# Reading a binder interface, one substitution at a time

The target is a DUF1285 domain-containing protein from an Oceanospirillaceae bacterium; DUF marks a domain of unknown function. The chain shown may be one domain of a longer protein. The binder is a 65-residue minibinder.

Every structure and every outcome here comes from a structure prediction model; nothing has been measured in an assay.

Target sequence: MLDDLIKQAQQIPDYPLASWTPEFKGDMDLVVEANGTWIHQGQPIVKTKIMQLFSRLLQRQNSGDYWLMTPVEAFSITVEDLPFTIVSADQTTVDTVAQWQFTSNCGDQICLLSPNQLQVTLDELGQPQPQLLVRDGLWARISRSVFFQLAMACDTVQTKTGPRAILVSAGVKYDFGAI

Starting design: MKERIKKFFKDLDEALEEDPNISFLDFFIDYFNGDDDDDDDDLEDFTDEDFLELPEPWKKLRKKR

Modelled complex:
């Protein structure tokens, strides 16, 4: 399966979340802020390893709610924007072809190989807000600093609706939105 | 390494004796996020696979009650 090969290349752990039948215990006082900070009971989580471990327990429910899942209990949490944030990007070479690799605030490594991994929406001012797929319905907001880095690497392509920023990764073109 | 994981489970068992309704996830955060020192070698010893197995001992302890 192509999806399995992508997961292996990106070294994403495959927890058996679907096999668990936990008791839903309600809301947990845990907030993932839009800037990627996790706040537990009013205090920031300062240990990245805690966020890394807990991020593997995240599941987005069909309702759109976000839960932390264990085998025995589950809790809903609050996510202000998206559950992950992309905090760095690097361009690398694989088989003589340049590609982009991204790192989330929780340590996920994501190679941009397929168009379904990138989604661009617009904010209230019409500005692009790109997001990158981490796994199964869970997305990361590309941080402002990474966005500017990518914009500097984009080609500008003139279209009938004006110039657009085009990023190239692994030989594939990605429309990052209007300039 | 494994000694530090054993200490976490021992402390969890003691906390459950005092309050059987403790949330494992809240306890885990409180235990490690407030433990300042240093390098947090205790926390670094948890692998993803170890973390996956944590709830099974907790479920077993609940049934004993």
């Amino acid at each position: 399966m192509l999806d399995d090969l992508i997961k292996q290349a990106q070294q994403i752990p495959d927890y058996p979340l679907a096999s668990w039948t936990p008791e839903f215990k309600g809301d947990m006082d845990l907030v993932v802020e839009a800037n990627g900070t996790w706040i537990h009971q009013g205090q920031p989580i300062v240990k990245t390893k805690i966020m890394q471990l807990f991020s593997r327990l995240l599941q987005r429910q069909n309702s759109g709610d976000y839960w932390l899942m264990t085998p025995v209990e589950a809790f809903s949490i609050t996510v202000e924007d998206l559950p992950f944030t992309i905090v760095s990007a690097d361009q690398t070479t694989v088989d003589t072809v340049a590609q982009w690799q991204f790192t989330s605030n929780c340590g996920d490594q994501i190679c941009l190989l397929s168009p379904n991994q990138l989604q661009v929406t617009l904010d209230e001012l019409g500005q692009p807000q790109p997001q990158l797929l981490v796994r199964d319905g869970l997305w990361a907001r590309i941080s402002r600093s990474v966005f500017f880095q990518l914009a500097m690497a984009c080609d500008t392509v003139q279209t009938k609706t004006g110039p657009r920023a085009i990023l190239v990764s692994a030989g594939v073109k990605y429309d990052f939105g209007a300039i | 390494m494994k000694e530090r994981i054993k200490k976490f489970f021992k402390d969890l068992d003691e906390a459950l004796e005092e309050d059987p309704n403790i949330s494992f996830l809240d306890f885990f955060i409180d235990y490690f996020n407030g433990d300042d020192d240093d390098d947090d070698d205790d926390l670094e010893d948890f692998t993803d696979e170890d973390f996956l197995e944590l709830p099974e001992p907790w479920k077993k302890l609940r049934k004993k009650r």

The target's site centers on a helix carrying K49, I50, L53, F54 and L57. Around it lie a strand with H40, a loop with I45 and K47, and an edge running from T70 to E73, with Y15 and W20 nearby. It is greasy in the middle, with charges around it. The starting design covers it with helix 2, a long loop and helix 3. It is the first parent, the design each variant is compared with.

## The loop over K47, K49 and I50

Problem: The binder's L43 sits in the loop, packed against the target's K47, K49 and I50. L52, on helix 3, packs against P16 and W20. What does L43F/L52M do?

Solution: The variant ranks level with the parent, which stays in place. F43 covers the same three target residues as L43, while M52 makes only slight contact with Y15 and L57. One hydrophobic residue replaces another at both positions, which may be why little changes.

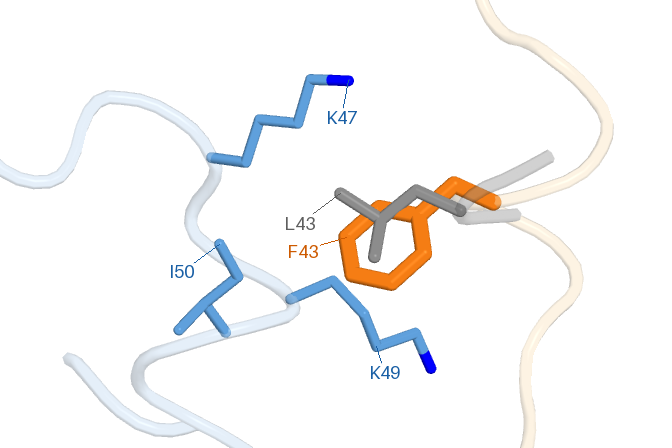
Close-up of L43F, with the old binder laid onto the new pose and the target's K47, K49 and I50 drawn; the old side chain is gray, the new one orange and the target's residues blue. Dashes in these pictures mark polar contacts in a single prediction; the description keeps to bonds found in a majority of the models.

Problem: S23 lies in a loop against the target's F75, and D48, at helix 3, has only light contact with L53 and R56. How does S23P/D48G fare?

Solution: Predicted binding is essentially unchanged, and the parent is kept. P23 still packs on F75, and the backbone of G48 hydrogen-bonds to Y15. In this parent D48 has little side-chain contact to lose, a plausible reason for the small effect.

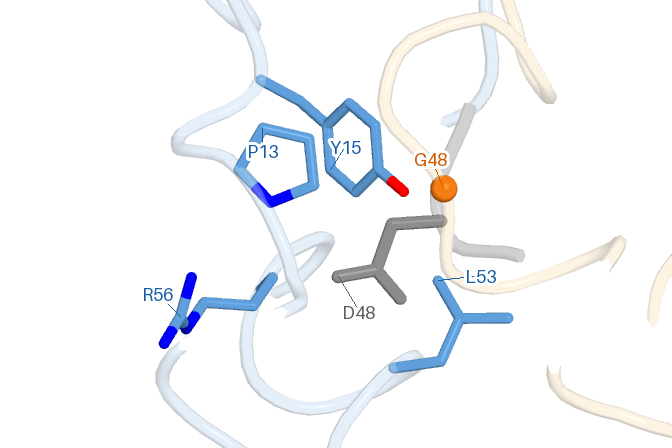
Close-up of D48G, with the target's P13, Y15, L53 and R56.

Problem: L43 is again the leucine over K47, K49 and I50. F46, further along the loop, makes a backbone hydrogen bond to K49. What happens with L43F/F46M?

Solution: This variant scores above its parent and becomes the new one. F43 now packs on K49, I50 and L53, and M46 keeps the backbone bond to K49. Added hydrophobic contact with L53 may help, but the pair does not show which substitution matters.

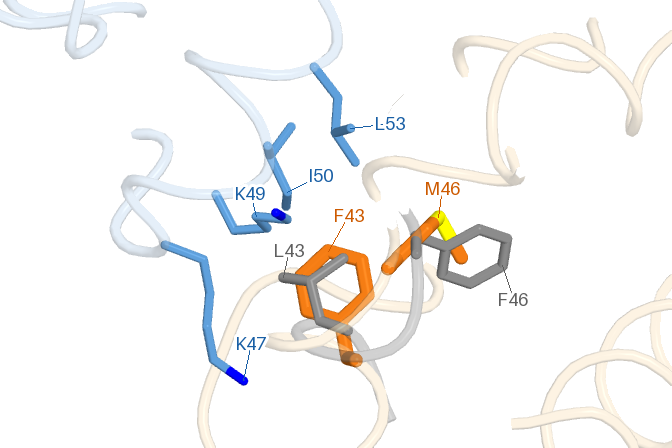
Close-up of L43F/F46M, with the target's K47, K49, I50 and L53.

## Where the loop meets helix 3

Problem: T47 only grazes the target's L53, while F51 on helix 3 packs on L53, F54 and L57. What does T47L/F51L do?

Solution: The variant is expected to reduce affinity, so the parent remains. L47 gains contact with I12, K49 and L53, but L51 has no steady target contact. Losing the large aromatic ring at 51 may outweigh the gain at 47, though the two are not tested apart.

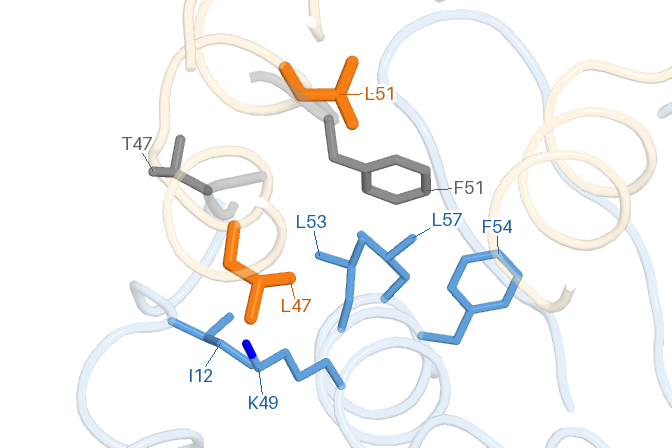
Close-up of T47L/F51L, with the target's I12, K49, L53, F54 and L57.

Problem: In the current parent, D48 hydrogen-bonds to and packs on the target's Y15, and forms a salt bridge with R56. What does D48G do here, on its own?

Solution: It ranks worse and is not carried forward. The backbone of G48 still hydrogen-bonds to Y15, but glycine has no side chain to pair with R56. The lost charge pairing is a likely cost, and one that the first parent, where D48 had no such pairing, did not have to pay.

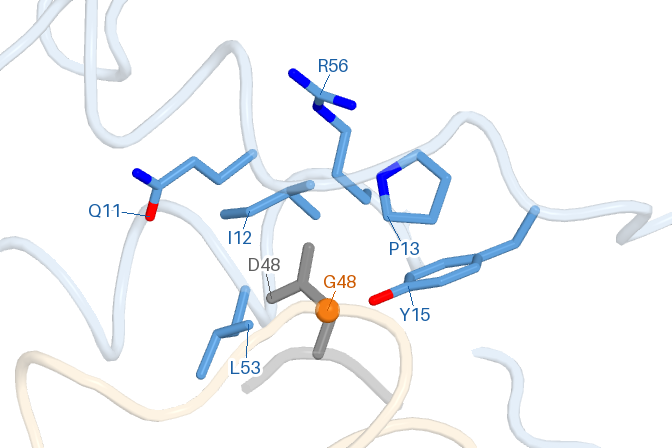
Close-up of D48G, with the target's Q11, I12, P13, Y15, L53 and R56.

## Around the K47 stretch and the E73 edge

Problem: The side chain of N33 hydrogen-bonds to the target's backbone at P44, V46 and K47, and packs on I45 and I50. F43 packs on K49, I50 and L53. What follows from N33A/F43M?

Solution: A predicted loss; the parent stands. A33 merely brushes K47 and I50, and M43 keeps K49 and L53 but not I50. Alanine cannot make the side-chain hydrogen bonds of asparagine, which probably contributes, but the share owed to F43M is unknown.

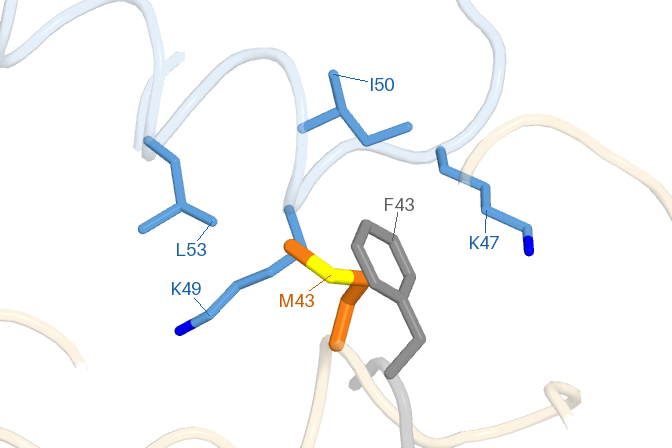
Close-up of F43M, with the target's K47, K49, I50 and L53.

Problem: W58, on helix 3, packs on the target's V72 and E73. What does W58Y do?

Solution: The variant ranks better and is the new parent. Y58 keeps E73 and gives up V72, while F43 regains contact with K47. A smaller ring with a polar hydroxyl may suit this charged edge better than tryptophan does.

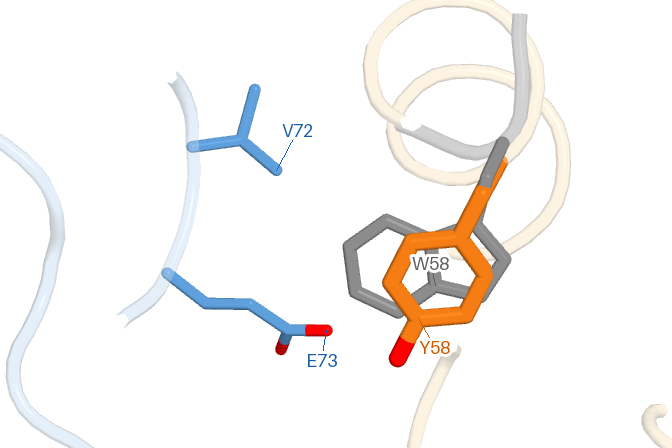
Close-up of W58Y, with the target's V72 and E73.

Problem: F43 now packs on K47, K49, I50 and L53. Its neighbor E44 packs on K49 and makes a backbone hydrogen bond to it. What does F43R/E44D do?

Solution: Predicted binding is much weaker, and the parent holds. Neither R43 nor D44 keeps a steady target contact. Arginine brings positive charge to a patch that already holds two lysines, so repulsion is a reasonable suspect, although E44D changes at the same time.

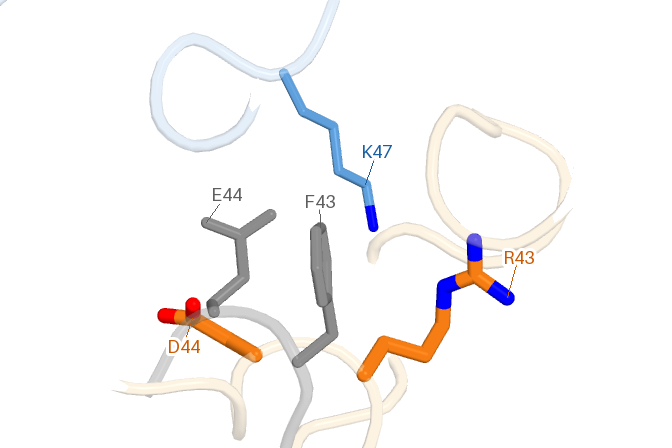
Close-up of F43R/E44D, with the old binder laid onto the new pose and the target's K47.

## The faces of helix 2 and helix 3

Problem: L52 packs on the target's W20. What does the larger, aromatic L52Y do?

Solution: Nothing notable: it scores on a par with the parent, which is retained. Y52 reaches P16 and L57 as well as W20, yet the extra contact brings no predicted gain.

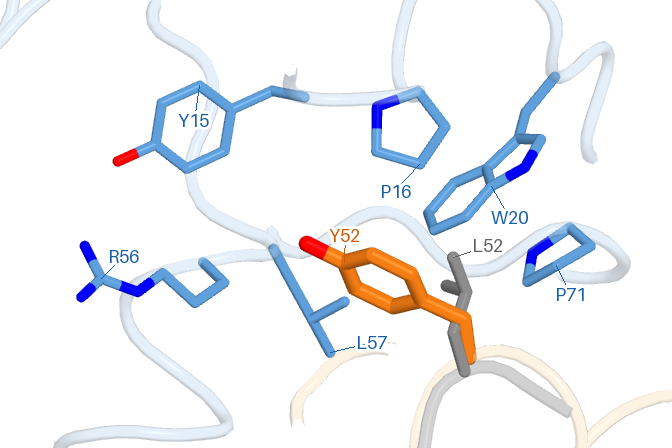
Close-up of L52Y, with the target's Y15, P16, W20, R56, L57 and P71.

Problem: On helix 2, F28 packs on the target's L53 and F54, and I29 on H40, I45 and F54. How does F28D/I29W turn out?

Solution: It ranks far worse and is dropped. The binder settles into a different pose, in which D28 has no steady contact, while W29 keeps its neighbors and adds M28. A charged aspartate suits a greasy patch poorly, which may be part of the cause; I29W is not separated from it.

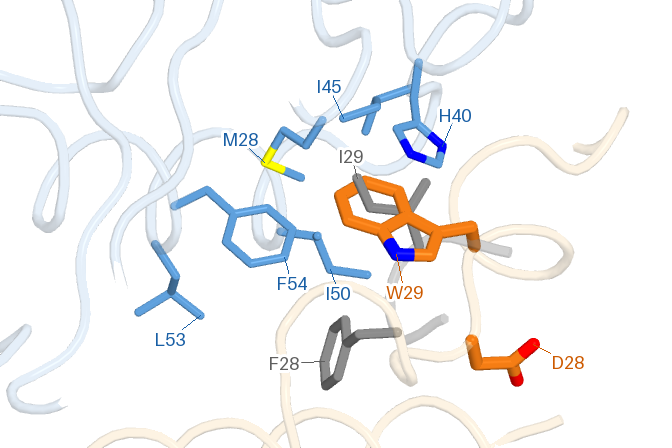
Close-up of F28D/I29W, with the target's M28, H40, I45, I50, L53 and F54.

Problem: D30 only skims the target's H40 and Q41, and L52 packs on W20. What does D30E/L52M change?

Solution: Very little in predicted binding, so the parent continues. E30 packs on H40, and M52 touches Y15, W20, L57 and P71, while D48 loses its hydrogen bond to Y15. Gains and losses may roughly cancel.

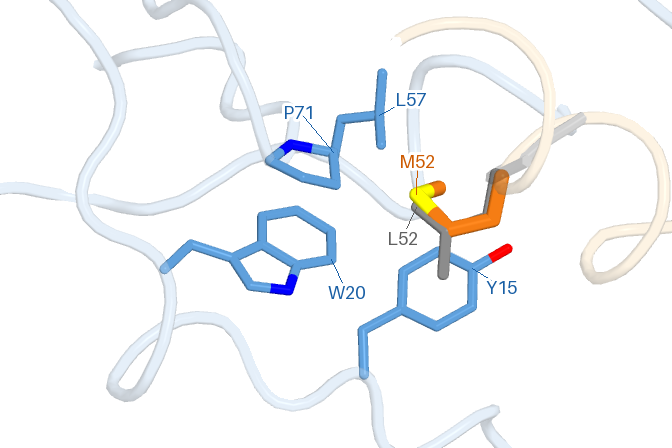
Close-up of L52M, with the target's Y15, W20, L57 and P71.

Problem: I29 still packs on H40, I45 and F54, and E56 on helix 3 lies lightly against the target's V72. What does I29Y/E56F do?

Solution: Affinity is expected to fall sharply, and the parent stays. Y29 adds I50 and F56 packs on T70 and P71, but N33 loses its hydrogen bonds to the backbone of P44 and V46. The bulkier tyrosine may disturb that neighboring contact, though E56F could also play a part.

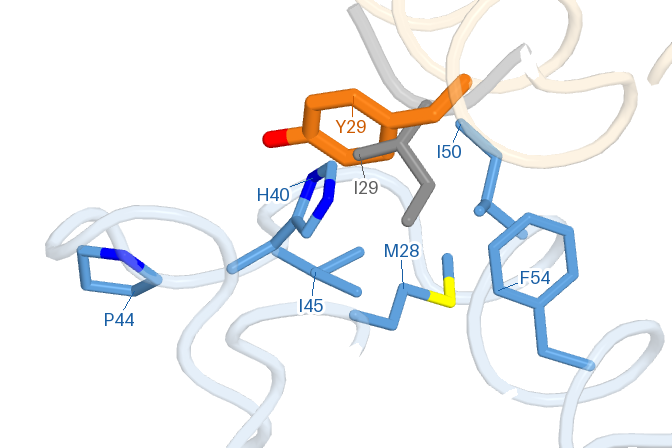
Close-up of I29Y, with the target's M28, H40, P44, I45, I50 and F54.

## The loop at 46, and both ends of the interface

Problem: M46 packs on the target's L53 and makes a backbone hydrogen bond to K49. What does M46A do by itself?

Solution: It scores far below the parent and is set aside. A46 keeps the backbone bond but not the contact with L53. Alanine's short side chain probably leaves that greasy spot uncovered.

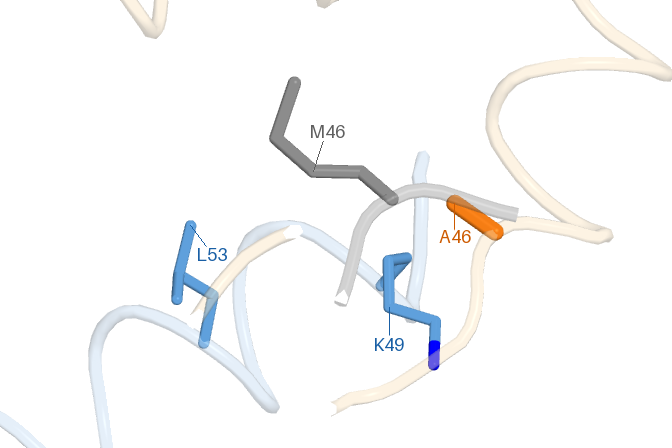
Close-up of M46A, with the target's K49 and L53.

Problem: What if M46 instead becomes a branched hydrophobic residue, alongside a change to the lightly placed E56, in M46I/E56F?

Solution: The variant ranks worse, and the parent is unchanged. I46 keeps both of M46's contacts, and F56 packs on T70 and P71. Those contacts do not account for the loss, though D48 no longer touches Y15. Neither substitution can be blamed alone.

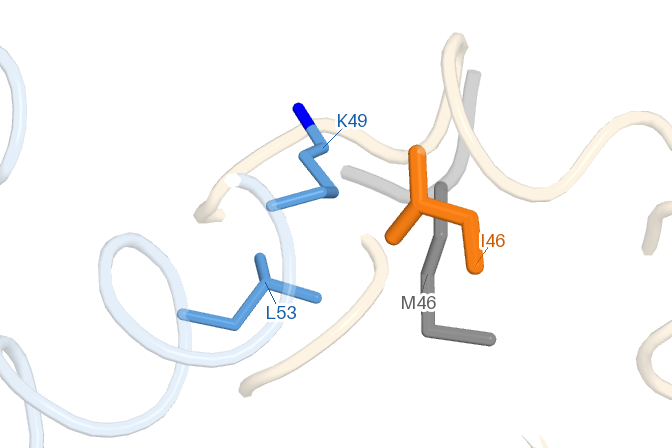
Close-up of M46I, with the target's K49 and L53.

Problem: S23 packs on F75, and T47 barely reaches L53. What does S23W/T47A do?

Solution: Predicted binding is far weaker, so the parent survives. W23 spreads over K25, G26, D27, M28 and F75, while A47 has no steady contact. The contacts gained at 23 give no explanation for so large a drop.

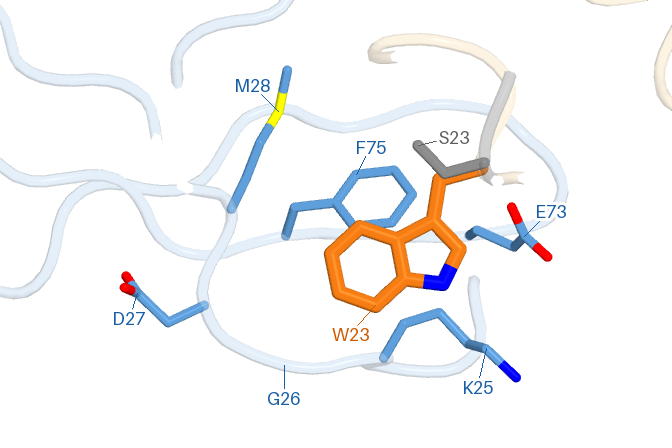
Close-up of S23W, with the target's K25, G26, D27, M28, E73 and F75.

Problem: Y58 packs on the target's E73. Lysine carries the opposite charge to glutamate, so what does Y58K do?

Solution: It ranks far below the parent and is not adopted. K58 finds no steady target contact, E73 included. Losing the aromatic ring probably costs more than the potential charge pairing can repay.

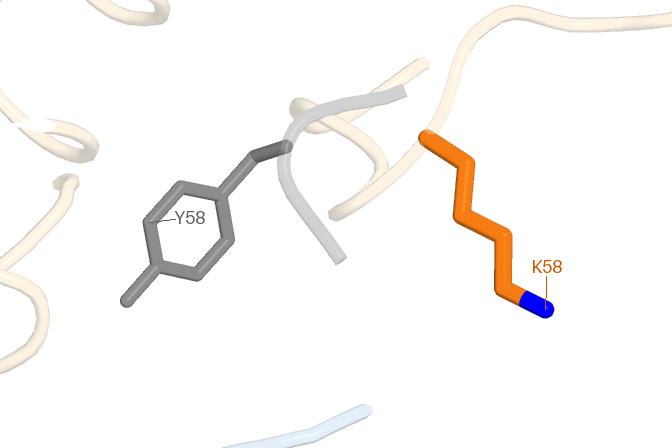
Close-up of Y58K, with the old binder laid onto the new pose; no target residue is close enough to be drawn.

## The finished interface

The overall best is the parent set by W58Y. It differs from the starting design by L43F, F46M and W58Y, and is predicted to rank far better.

Final design: MKERIKKFFKDLDEALEEDPNISFLDFFIDYFNGDDDDDDDDFEDMTDEDFLELPEPYKKLRKKR

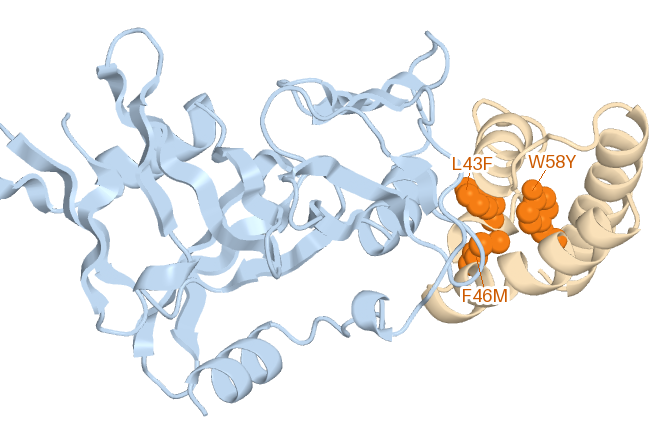
The whole final complex, target pale blue and binder pale orange, with the side chains that differ from the start as orange spheres.

## What this target wants from a binder

The predictions favor a greasy core over I50, L53, F54 and L57. Binder positions 28, 43, 46 and 51 supply it. Phenylalanine serves at 28, 43 and 51, though every test there came in a pair. At 46 methionine is favored: alanine alone is much worse, and isoleucine also loses, though in company with E56F.

Position 58, beside E73, wants an aromatic residue, with tyrosine ahead of tryptophan and lysine far behind. D48 is worth keeping once it engages Y15 and R56. N33, which bonds to the target's backbone, looks valuable, but its only direct test is shared with F43M. Isoleucine at 29 fits beside H40, I45 and F54; both larger aromatics appear only in poorly ranked pairs.

Position 52 is tolerant: leucine, methionine and tyrosine come out about even. The things to avoid are positive charge near K47 and K49, an acidic residue against L53 and F54, and the assumption that more contact means stronger predicted binding. S23W paired with T47A, and L52Y alone, both add contact without a predicted gain.